Researcher: The target is a DUF995 domain-containing protein from a Betaproteobacteria bacterium: MLAALVVFVTPAQGELSWRSVRGADLPALFVDHELADGVHYAYQFRSDGTFTGFNMGKAIRGTWRIAGDEFCWTQPRRAAAEECFDVERSGSSIRLLRDGYEAFSAALTPVKRPSREGSPQ

The starting antibody Fv, numbered sequentially along each chain, is: VH: EVQLQQSGAELVKPGASVKLSCKASGYTFTSYYMHWVKQRPGRGLEWIGRIRPLTDLEKYNLKFKSKATLTVDKPSSTAYMQLSSLTSEDSAVYYCARNSPDVPSVLLYWGQGTTLTVSS VL: QAVVTQESALTTSPGETVTLTCRSSTGAVTEGNEANWVQEKPRHLFTGLIGGTSNRVPGVPARFSGSLIGNKAALTITGAQTEDEAIYFCALRLSTQRVFGGGTKLTVL

Structure prediction before any mutation:
């Protein structure tokens, strides 16, 4: 009888099951949620189509919307055109794709209970 | 290296449907969008749509939304485009194309094209 | 529906510099339109050259460059060669759609 070596077969920890988030499911995914990578940026999305946050310590603000099956955002101070992405999730992990390229990889988590002063806008 | 091998020419009658195929090789099929493009003489190119093979997420040019249906078969690394309710306006060469990993907005690799002729 | 317009034909000579343009019916072309250029050679031989306005795909000859000139995207071939004789298509991202131009037939004599 072979020696009983307890070998735990751990799941492949880097193997995530990605699923597309489509149309009607996209607003609920973003409204009152924070998109953050834990080290560089965090953005909070509001039901009025605005977002605020920071990137590398700089304050960022802009607008967002869902266009069909895509998440789109604009940062007016950059004079940039609207950027649109396909959205995939695996648990709380989110990635934003443009033409098959992963542009952002982050967590999308509920914003903590808002303060009384944060209600409008 | 990267190759997109399309199915052969089709001659079909008006009102029929056809399913064109694009077999991919030389790369991980699920890592890239597959695009479809229509070419008619003197009309240039028209983007039909794209599909994400990993998740089956499709996006269509609004002009083609009721005309084209994009699907994939992951095990065979094959993309399909079905065209329905064919008319003479659908007579064209159809291409599948894959984007560049370095410049993703560019359709870098193209299939050889499939000629579709719709004739009564 | 938005329209993307290109010159229908241009003629140049080996060693000359030629510029092809790409105009949008919706307004000035900007970086956000992600202008890209595709070359078609005889027998439906397509390849991508440039995207994101100016980013050359690795392996594309350095004589090909992309830019914004005025309200248009532009493809410039500096020192055209006889093998550059082809049809050149631009494409722009307009809203959530990808829109091709009609193509420019470049003749190199």
């Amino acid at each position: 009888m072979l020696a009983a070596l307890v070998v735990f077969v751990t799941p492949a920890q880097g193997e995530l099951s990605w699923r597309s988030v489509r149309g009607a499911d996209l607003p609920a995914l973003f409204v009152d949620h924070e998109l953050a990578d834990g080290v560089h940026y965090a953005y909070q999305f509001r039901s009025d189509g605005t977002f605020t946050g920071f990137n590398m310590g700089k304050a960022i603000r802009g607008t967002w919307r869902i266009a069909g099956d895509e998440f789109c955002w604009t940062q007016p101070r950059r004079a940039a055109a609207e950027e649109c992405f396909d959205v995939e999730r695996s648990g709380s992990s989110i990635r934003l794709l443009r033409d098959g390229y992963e542009a952002f990889s982050a967590a999308l988590t509920p914003v903590k209970r808002p303060s009384r002063e944060g209600s409008p806008q | 290296e990267v190759q997109l091998q399309q199915s052969g020419a089709e001659l079909v009658k008006p009102g029929a449907s056809v399913k064109l195929s694009c077999k991919a090789s030389g790369y991980t099929f699920t890592s890239y969008y597959m695009h479809w493009v229509k070419q008619r003489p003197g009309r240039g190119l028209e983007w039909i749509g794209r599909i994400r093979p990993l998740t089956d997420l499709e996006k269509y040019n609004l002009k083609f939304k009721s005309k084209a249906t994009l699907t994939v078969d992951k095990p065979s690394s094959t993309a399909y485009m079905q065209l329905s309710s064919l008319t003479s306006e659908d007579s064209a060469v159809y291409y599948c194309a894959r984007n560049s990993p370095d410049v993703p907005s560019v359709l870098l690799y193209w299939g050889q094209g499939t000629t579709l002729t719709v004739s009564s | 529906q938005a329209v993307v317009t290109q010159e229908s034909a241009l003629t140049t000579s080996p060693g000359e510099t030629v510029t092809l343009t790409c105009r949008s019916s919706t307004g000035a072309v900007t970086e956000g339109n992600e202008a890209n250029w595709v070359q078609e050679k005889p027998r439906h031989l397509f390849t991508g050259l440039i995207g994101g306005t100016s980013n050359r795909v690795p392996g594309v000859p350095a004589r090909f460059s992309g830019s914004l000139i005025g309200n248009k995207a532009a493809l410039t071939i500096t020192g055209a060669q006889t093998e550059d004789e082809a049809i050149y298509f631009c494409a722009l991202r307009l809203s959530t759609q990808r829109v091709f131009g009609g193509g420019t037939k470049l003749t190199v004599l």

Modeller: Nothing here is measured in a lab; every structure and outcome is a computed prediction.

Researcher: The first design has heavy R52->L and S105->T. Heavy R52 forms a salt bridge with target E88, beside target L97 and R95, while heavy S105 grazes target D99. Do the edits compromise predicted binding?

Modeller: Yes, they compromise it, so the start remains the incumbent. No reliable pose emerges. Leucine cannot pair with an acid, which may be the cost, though either edit could be responsible.

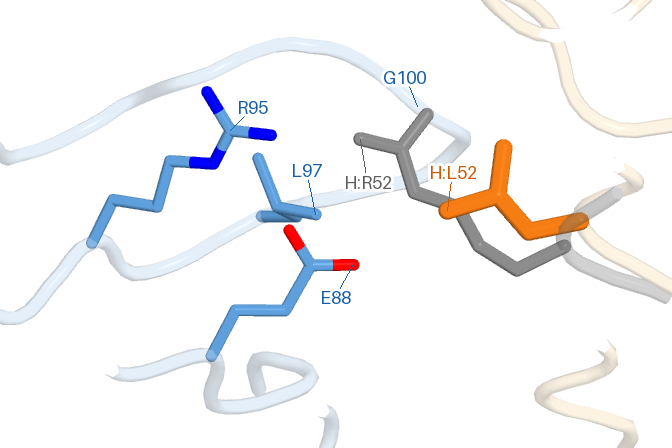
Heavy R52->L overlaid on the earlier pose, with the old side chain gray, the new one orange, and target E88, R95 and L97 blue. Each close-up shows one of several predicted models, with close polar atoms joined by dashes; the discussion ignores those that don't recur across predictions.

Researcher: Heavy R50 pairs with target E70 and D86. Heavy T55 rests against target R19 and E88 and hydrogen-bonds to target S20. True or false: heavy R50->M with T55->S strengthens predicted binding.

Modeller: False; predicted binding gets weaker, and the binder's placement is uncertain. Methionine offers the acids no charge, and serine keeps threonine's hydroxyl but lacks its methyl. Either loss could matter.

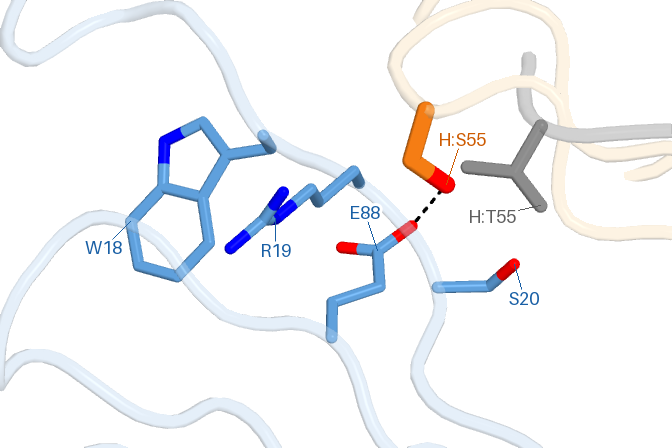
Heavy T55->S with target W18, R19, S20 and E88.

Researcher: Heavy R52->N replaces the partner of target E88, and light R93->S removes a positive charge near target R98. Could you say whether the binder is predicted to attach better?

Modeller: No, it is expected to attach less well, with no dependable pose. Any repulsion that serine relieves may be outweighed because asparagine, short and neutral, cannot keep the salt bridge.

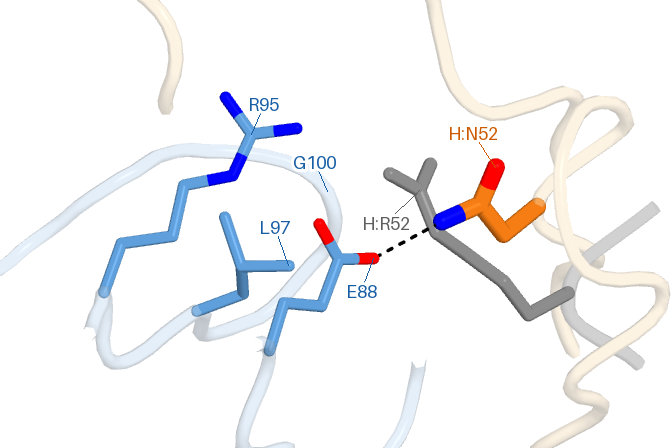
Heavy R52->N with target E88, R95 and L97.

Researcher: Heavy R52->E reverses the charge facing target E88. It comes with light G32->R, where the glycine brushes target A81 and R98. Does this compromise modelled binding?

Modeller: Yes, modelled binding suffers, and the new contacts are unresolved. Glutamate might suit target R95 but probably repels target E88. The added arginine's effect cannot be separated out.

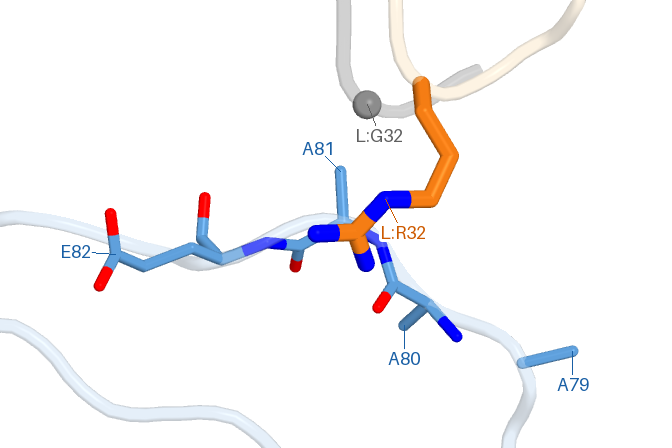
Light G32->R overlaid on the earlier pose, with target A79, A80, A81 and E82.

Researcher: Heavy R50 bridges target E70 and D86, while heavy E58 only skims target R22. True or false: heavy R50->K with E58->G strengthens predicted binding.

Modeller: False; it is predicted to weaken, without a settled pose. Lysine keeps the charge but may span two acids less well than arginine's forked tip. Alternatively, glycine may loosen CDR-H2.

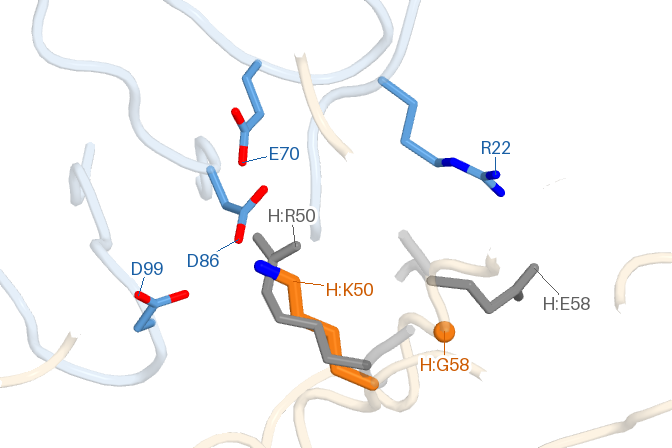
Heavy R50->K and E58->G with target R22, E70, D86 and D99.

Researcher: Heavy D102, in CDR-H3, has no lasting target contact. After heavy D102->E, is the binder expected to attach better?

Modeller: Yes, it attaches better in the prediction and becomes the incumbent. The longer glutamate has no lasting contact either. Elsewhere, light G32 gains a backbone hydrogen bond with target R98, and light T96 meets target C84. The effect may be indirect; the contacts do not explain how.

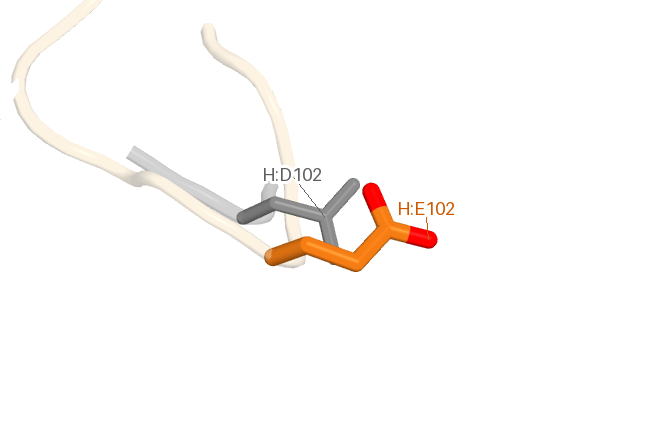
Heavy D102->E, with no target residue near enough to draw.

Researcher: In this incumbent, heavy R52 still pairs with target E88, and heavy L57 lies against target S20, R22, D69 and D86. Do heavy R52->H and L57->H compromise predicted binding?

Modeller: Yes, they compromise it severely, leaving no trustworthy pose. Histidine is mostly neutral, so it probably replaces arginine poorly, and its polar ring may also fit the leucine's site less well.

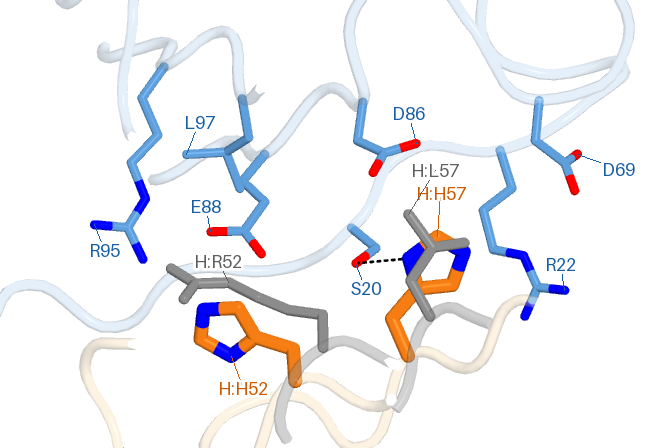
Heavy L57->H and R52->H with target S20, R22, D86, E88 and L97.

Researcher: Light R93 now pairs with target E70 and D99, hydrogen-bonds to the backbone of target C84 and leans on target R98. True or false: light R93->M, with heavy L57->R beside target R22, strengthens predicted binding.

Modeller: False; predicted binding gets far weaker, and the pose is unclear. Methionine cannot make those salt bridges, and the new arginine may repel target R22. Both could contribute.

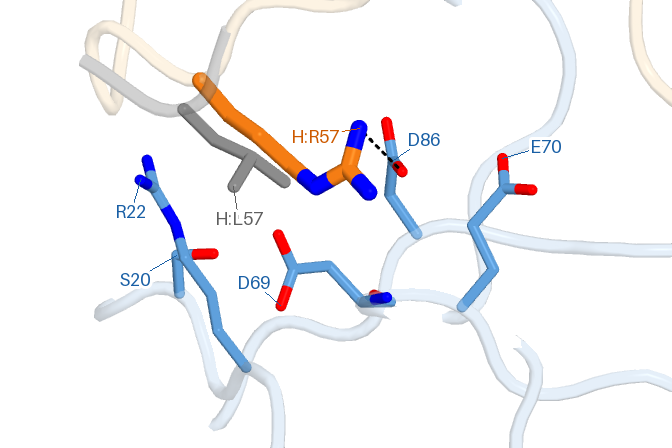
Heavy L57->R with target S20, R22, D69, E70 and D86.

Researcher: Heavy Y33, in CDR-H1, hydrogen-bonds to target D86 and covers target D99 and G100. Could you say whether heavy Y33->K improves modelled attachment?

Modeller: No, the binder is predicted to attach far less well and cannot be placed reliably. This lone edit suggests that the site needs tyrosine's flat ring or hydroxyl, and that a positive charge is no substitute, even among acids.

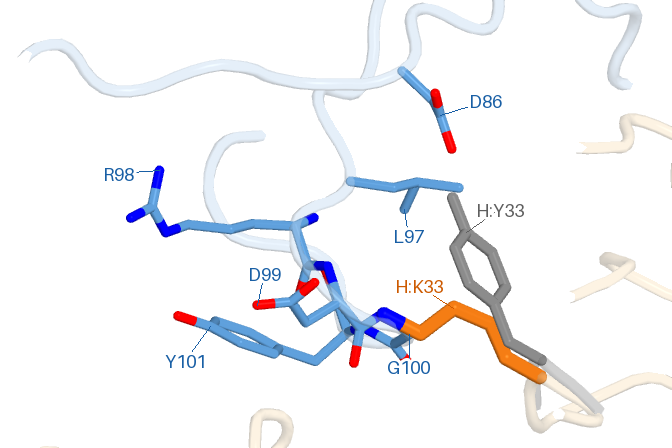
Heavy Y33->K overlaid on the earlier pose, with target D86, L97, D99 and G100.

Researcher: Light G32, in CDR-L1, has that backbone hydrogen bond with target R98. Does light G32->Q compromise predicted binding relative to the incumbent?

Modeller: Yes, greatly, and no convincing pose remains. A backbone bond needs no particular side chain, so glycine more likely matters by permitting a loop shape or a close approach that larger residues hinder.

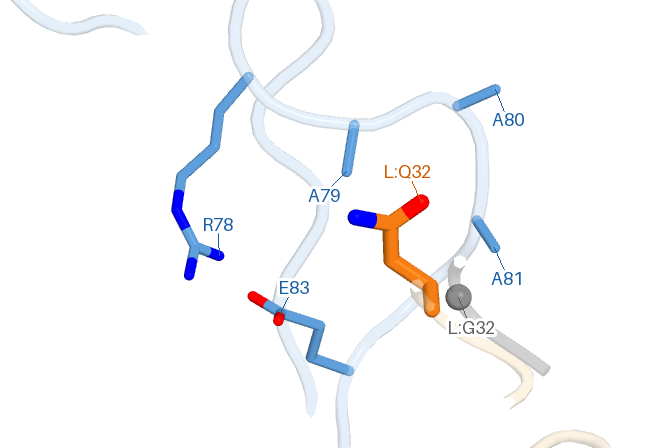
Light G32->Q with target R78, A79, A80, A81 and E83.

Researcher: Heavy L57 touches target S20, R22, D69 and D86. Light E34 pairs with target R98, close to target D99. True or false: heavy L57->N with light E34->G strengthens predicted binding.

Modeller: False; computed binding gets weaker. Asparagine hydrogen-bonds to target S20 and still touches target R22 but leaves both acids, while glycine loses the salt bridge. Heavy T55 also loses its bond to target S20, and light R93 and T96 no longer rest on target R98 and C84, respectively. The new bond apparently cannot repay these losses.

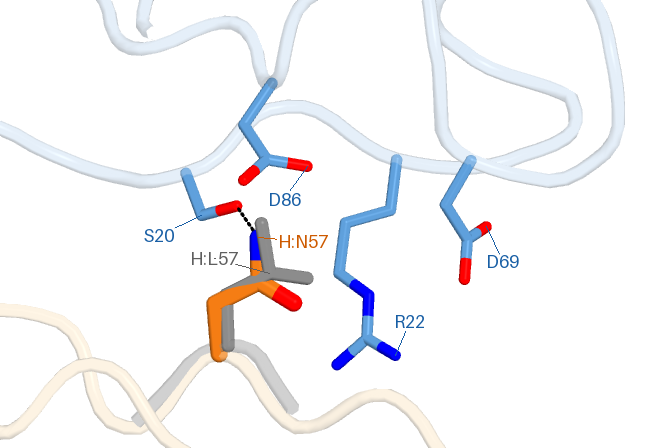
Heavy L57->N with target S20, R22, D69 and D86.

Researcher: Heavy R52->Q comes alone, replacing the arginine that pairs with target E88 and touches target L97. Is the binder expected to attach better?

Modeller: No, it is expected to attach far less well, with no clear pose. Glutamine can hydrogen-bond but is shorter and uncharged. Arginine's reach and charge seem to matter despite nearby target R95, which also fits the leucine, asparagine, glutamate and histidine designs.

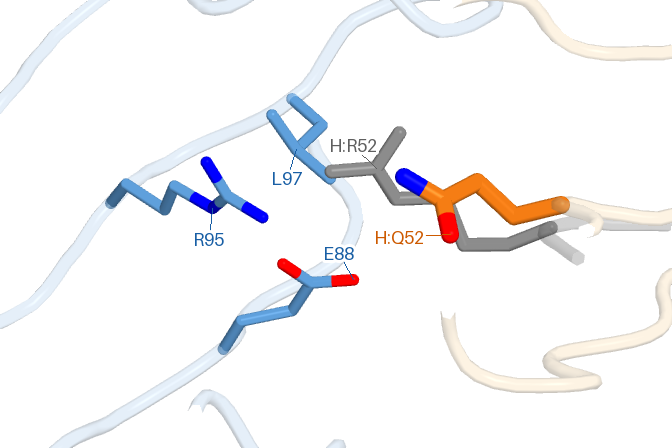
Heavy R52->Q with target E88, R95 and L97.

Researcher: Heavy L54 scarcely reaches target R95, and heavy D56 has a backbone hydrogen bond with target R22. Do heavy L54->N and D56->G compromise modelled binding?

Modeller: Yes, modelled binding falls sharply, and the new contacts cannot be read. Glycine may make CDR-H2 too flexible, or the leucine may support the loop's shape; this design cannot distinguish them.

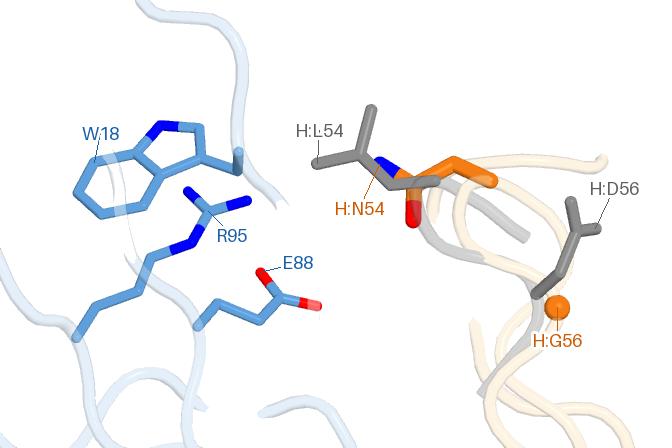
Heavy L54->N and D56->G with target W18, E88 and R95.

Researcher: Heavy L57 sits among target S20, R22, D69 and D86, with heavy E58 at the edge of target R22. True or false: heavy L57->W with E58->W strengthens predicted binding.

Modeller: False; predicted binding gets weaker, with an uncertain pose. Adjacent tryptophans may be too bulky and hydrophobic for this polar patch.

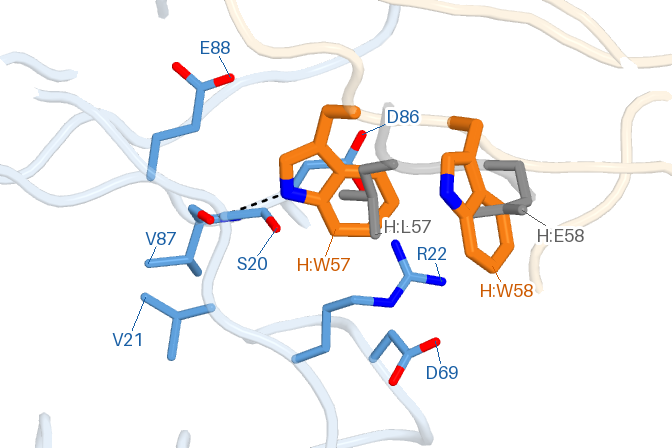
Heavy L57->W and E58->W with target S20, R22, D69 and D86.

Researcher: Light T96, in CDR-L3, rests against target E70 and C84. Could you say whether, after light T96->R, the binder is predicted to attach better?

Modeller: Yes, it is predicted to attach far better, and the edit joins heavy D102->E in the incumbent. Arginine forms a salt bridge with target E70, stays against target C84, and reaches target A67, hydrogen-bonding to its backbone. Light G32 loses its bond with target R98, but giving an acid a long, charged partner probably outweighs that.

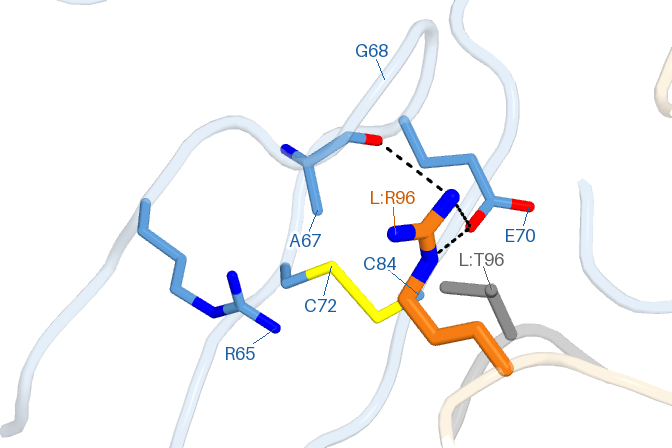
Light T96->R with target A67, E70, C72 and C84.

Researcher: Heavy S105 grazes target D99, and light E34 pairs with target R98 while close to that same acid. Do heavy S105->V and light E34->D compromise predicted binding?

Modeller: No, they are a predicted improvement, and both are kept. Valine makes no steady contact, and the shorter aspartate keeps the salt bridge, still near target D99. Heavy Y33 gains packing against target D86 and L97, as does heavy H35 against target D99. Heavy Y32 and P101 leave target Y101, and heavy N99 loses its bond to the backbone of target D99. The interface seems to resettle, and neither edit can be credited alone.

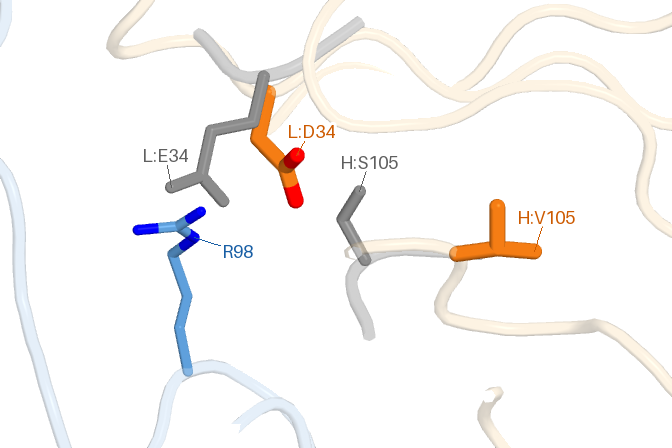
Light E34->D and heavy S105->V with target R98, the old binder overlaid on the new pose.

Researcher: Which design is best overall?

Modeller: The one carrying heavy D102->E and S105->V with light E34->D and T96->R. It has a confidently modelled interface and is predicted to bind far better than the start: VH: EVQLQQSGAELVKPGASVKLSCKASGYTFTSYYMHWVKQRPGRGLEWIGRIRPLTDLEKYNLKFKSKATLTVDKPSSTAYMQLSSLTSEDSAVYYCARNSPEVPVVLLYWGQGTTLTVSS VL: QAVVTQESALTTSPGETVTLTCRSSTGAVTEGNDANWVQEKPRHLFTGLIGGTSNRVPGVPARFSGSLIGNKAALTITGAQTEDEAIYFCALRLSRQRVFGGGTKLTVL

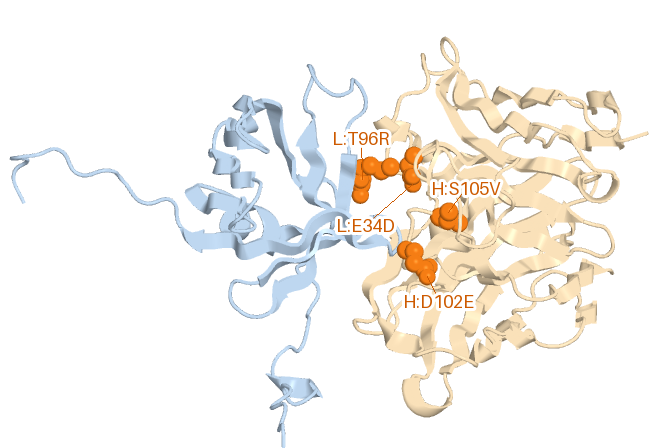
The whole final complex, with the target pale blue, the binder pale orange and side chains that differ from the start as orange spheres.

Researcher: What does this target want from a binder?

Modeller: The predictions favor long, positive side chains facing its acids. Heavy R50 meets target D86, heavy R52 meets target E88, heavy K59 and light R93 and R96 meet target E70, and light R93 and R98 meet target D99. Target R98 takes an acid in return, at light position 34.

They also favor tyrosine at heavy 33, between target D86 and G100, and glycine at light 32. The hydroxyl of heavy T55 and the moderate, nonpolar bulk of heavy L57 appear to suit the patch around target S20, although that evidence comes from paired edits. CDR-H3 positions without steady contacts, such as heavy 102, can still repay a modest change.

The predictions argue against replacing heavy R52, and less directly heavy R50, against enlarging light G32, and against putting glycines or bulky rings into CDR-H2. Added positive charge is favored where it preserves packing, as at light 96, and disfavored in place of the ring at heavy 33.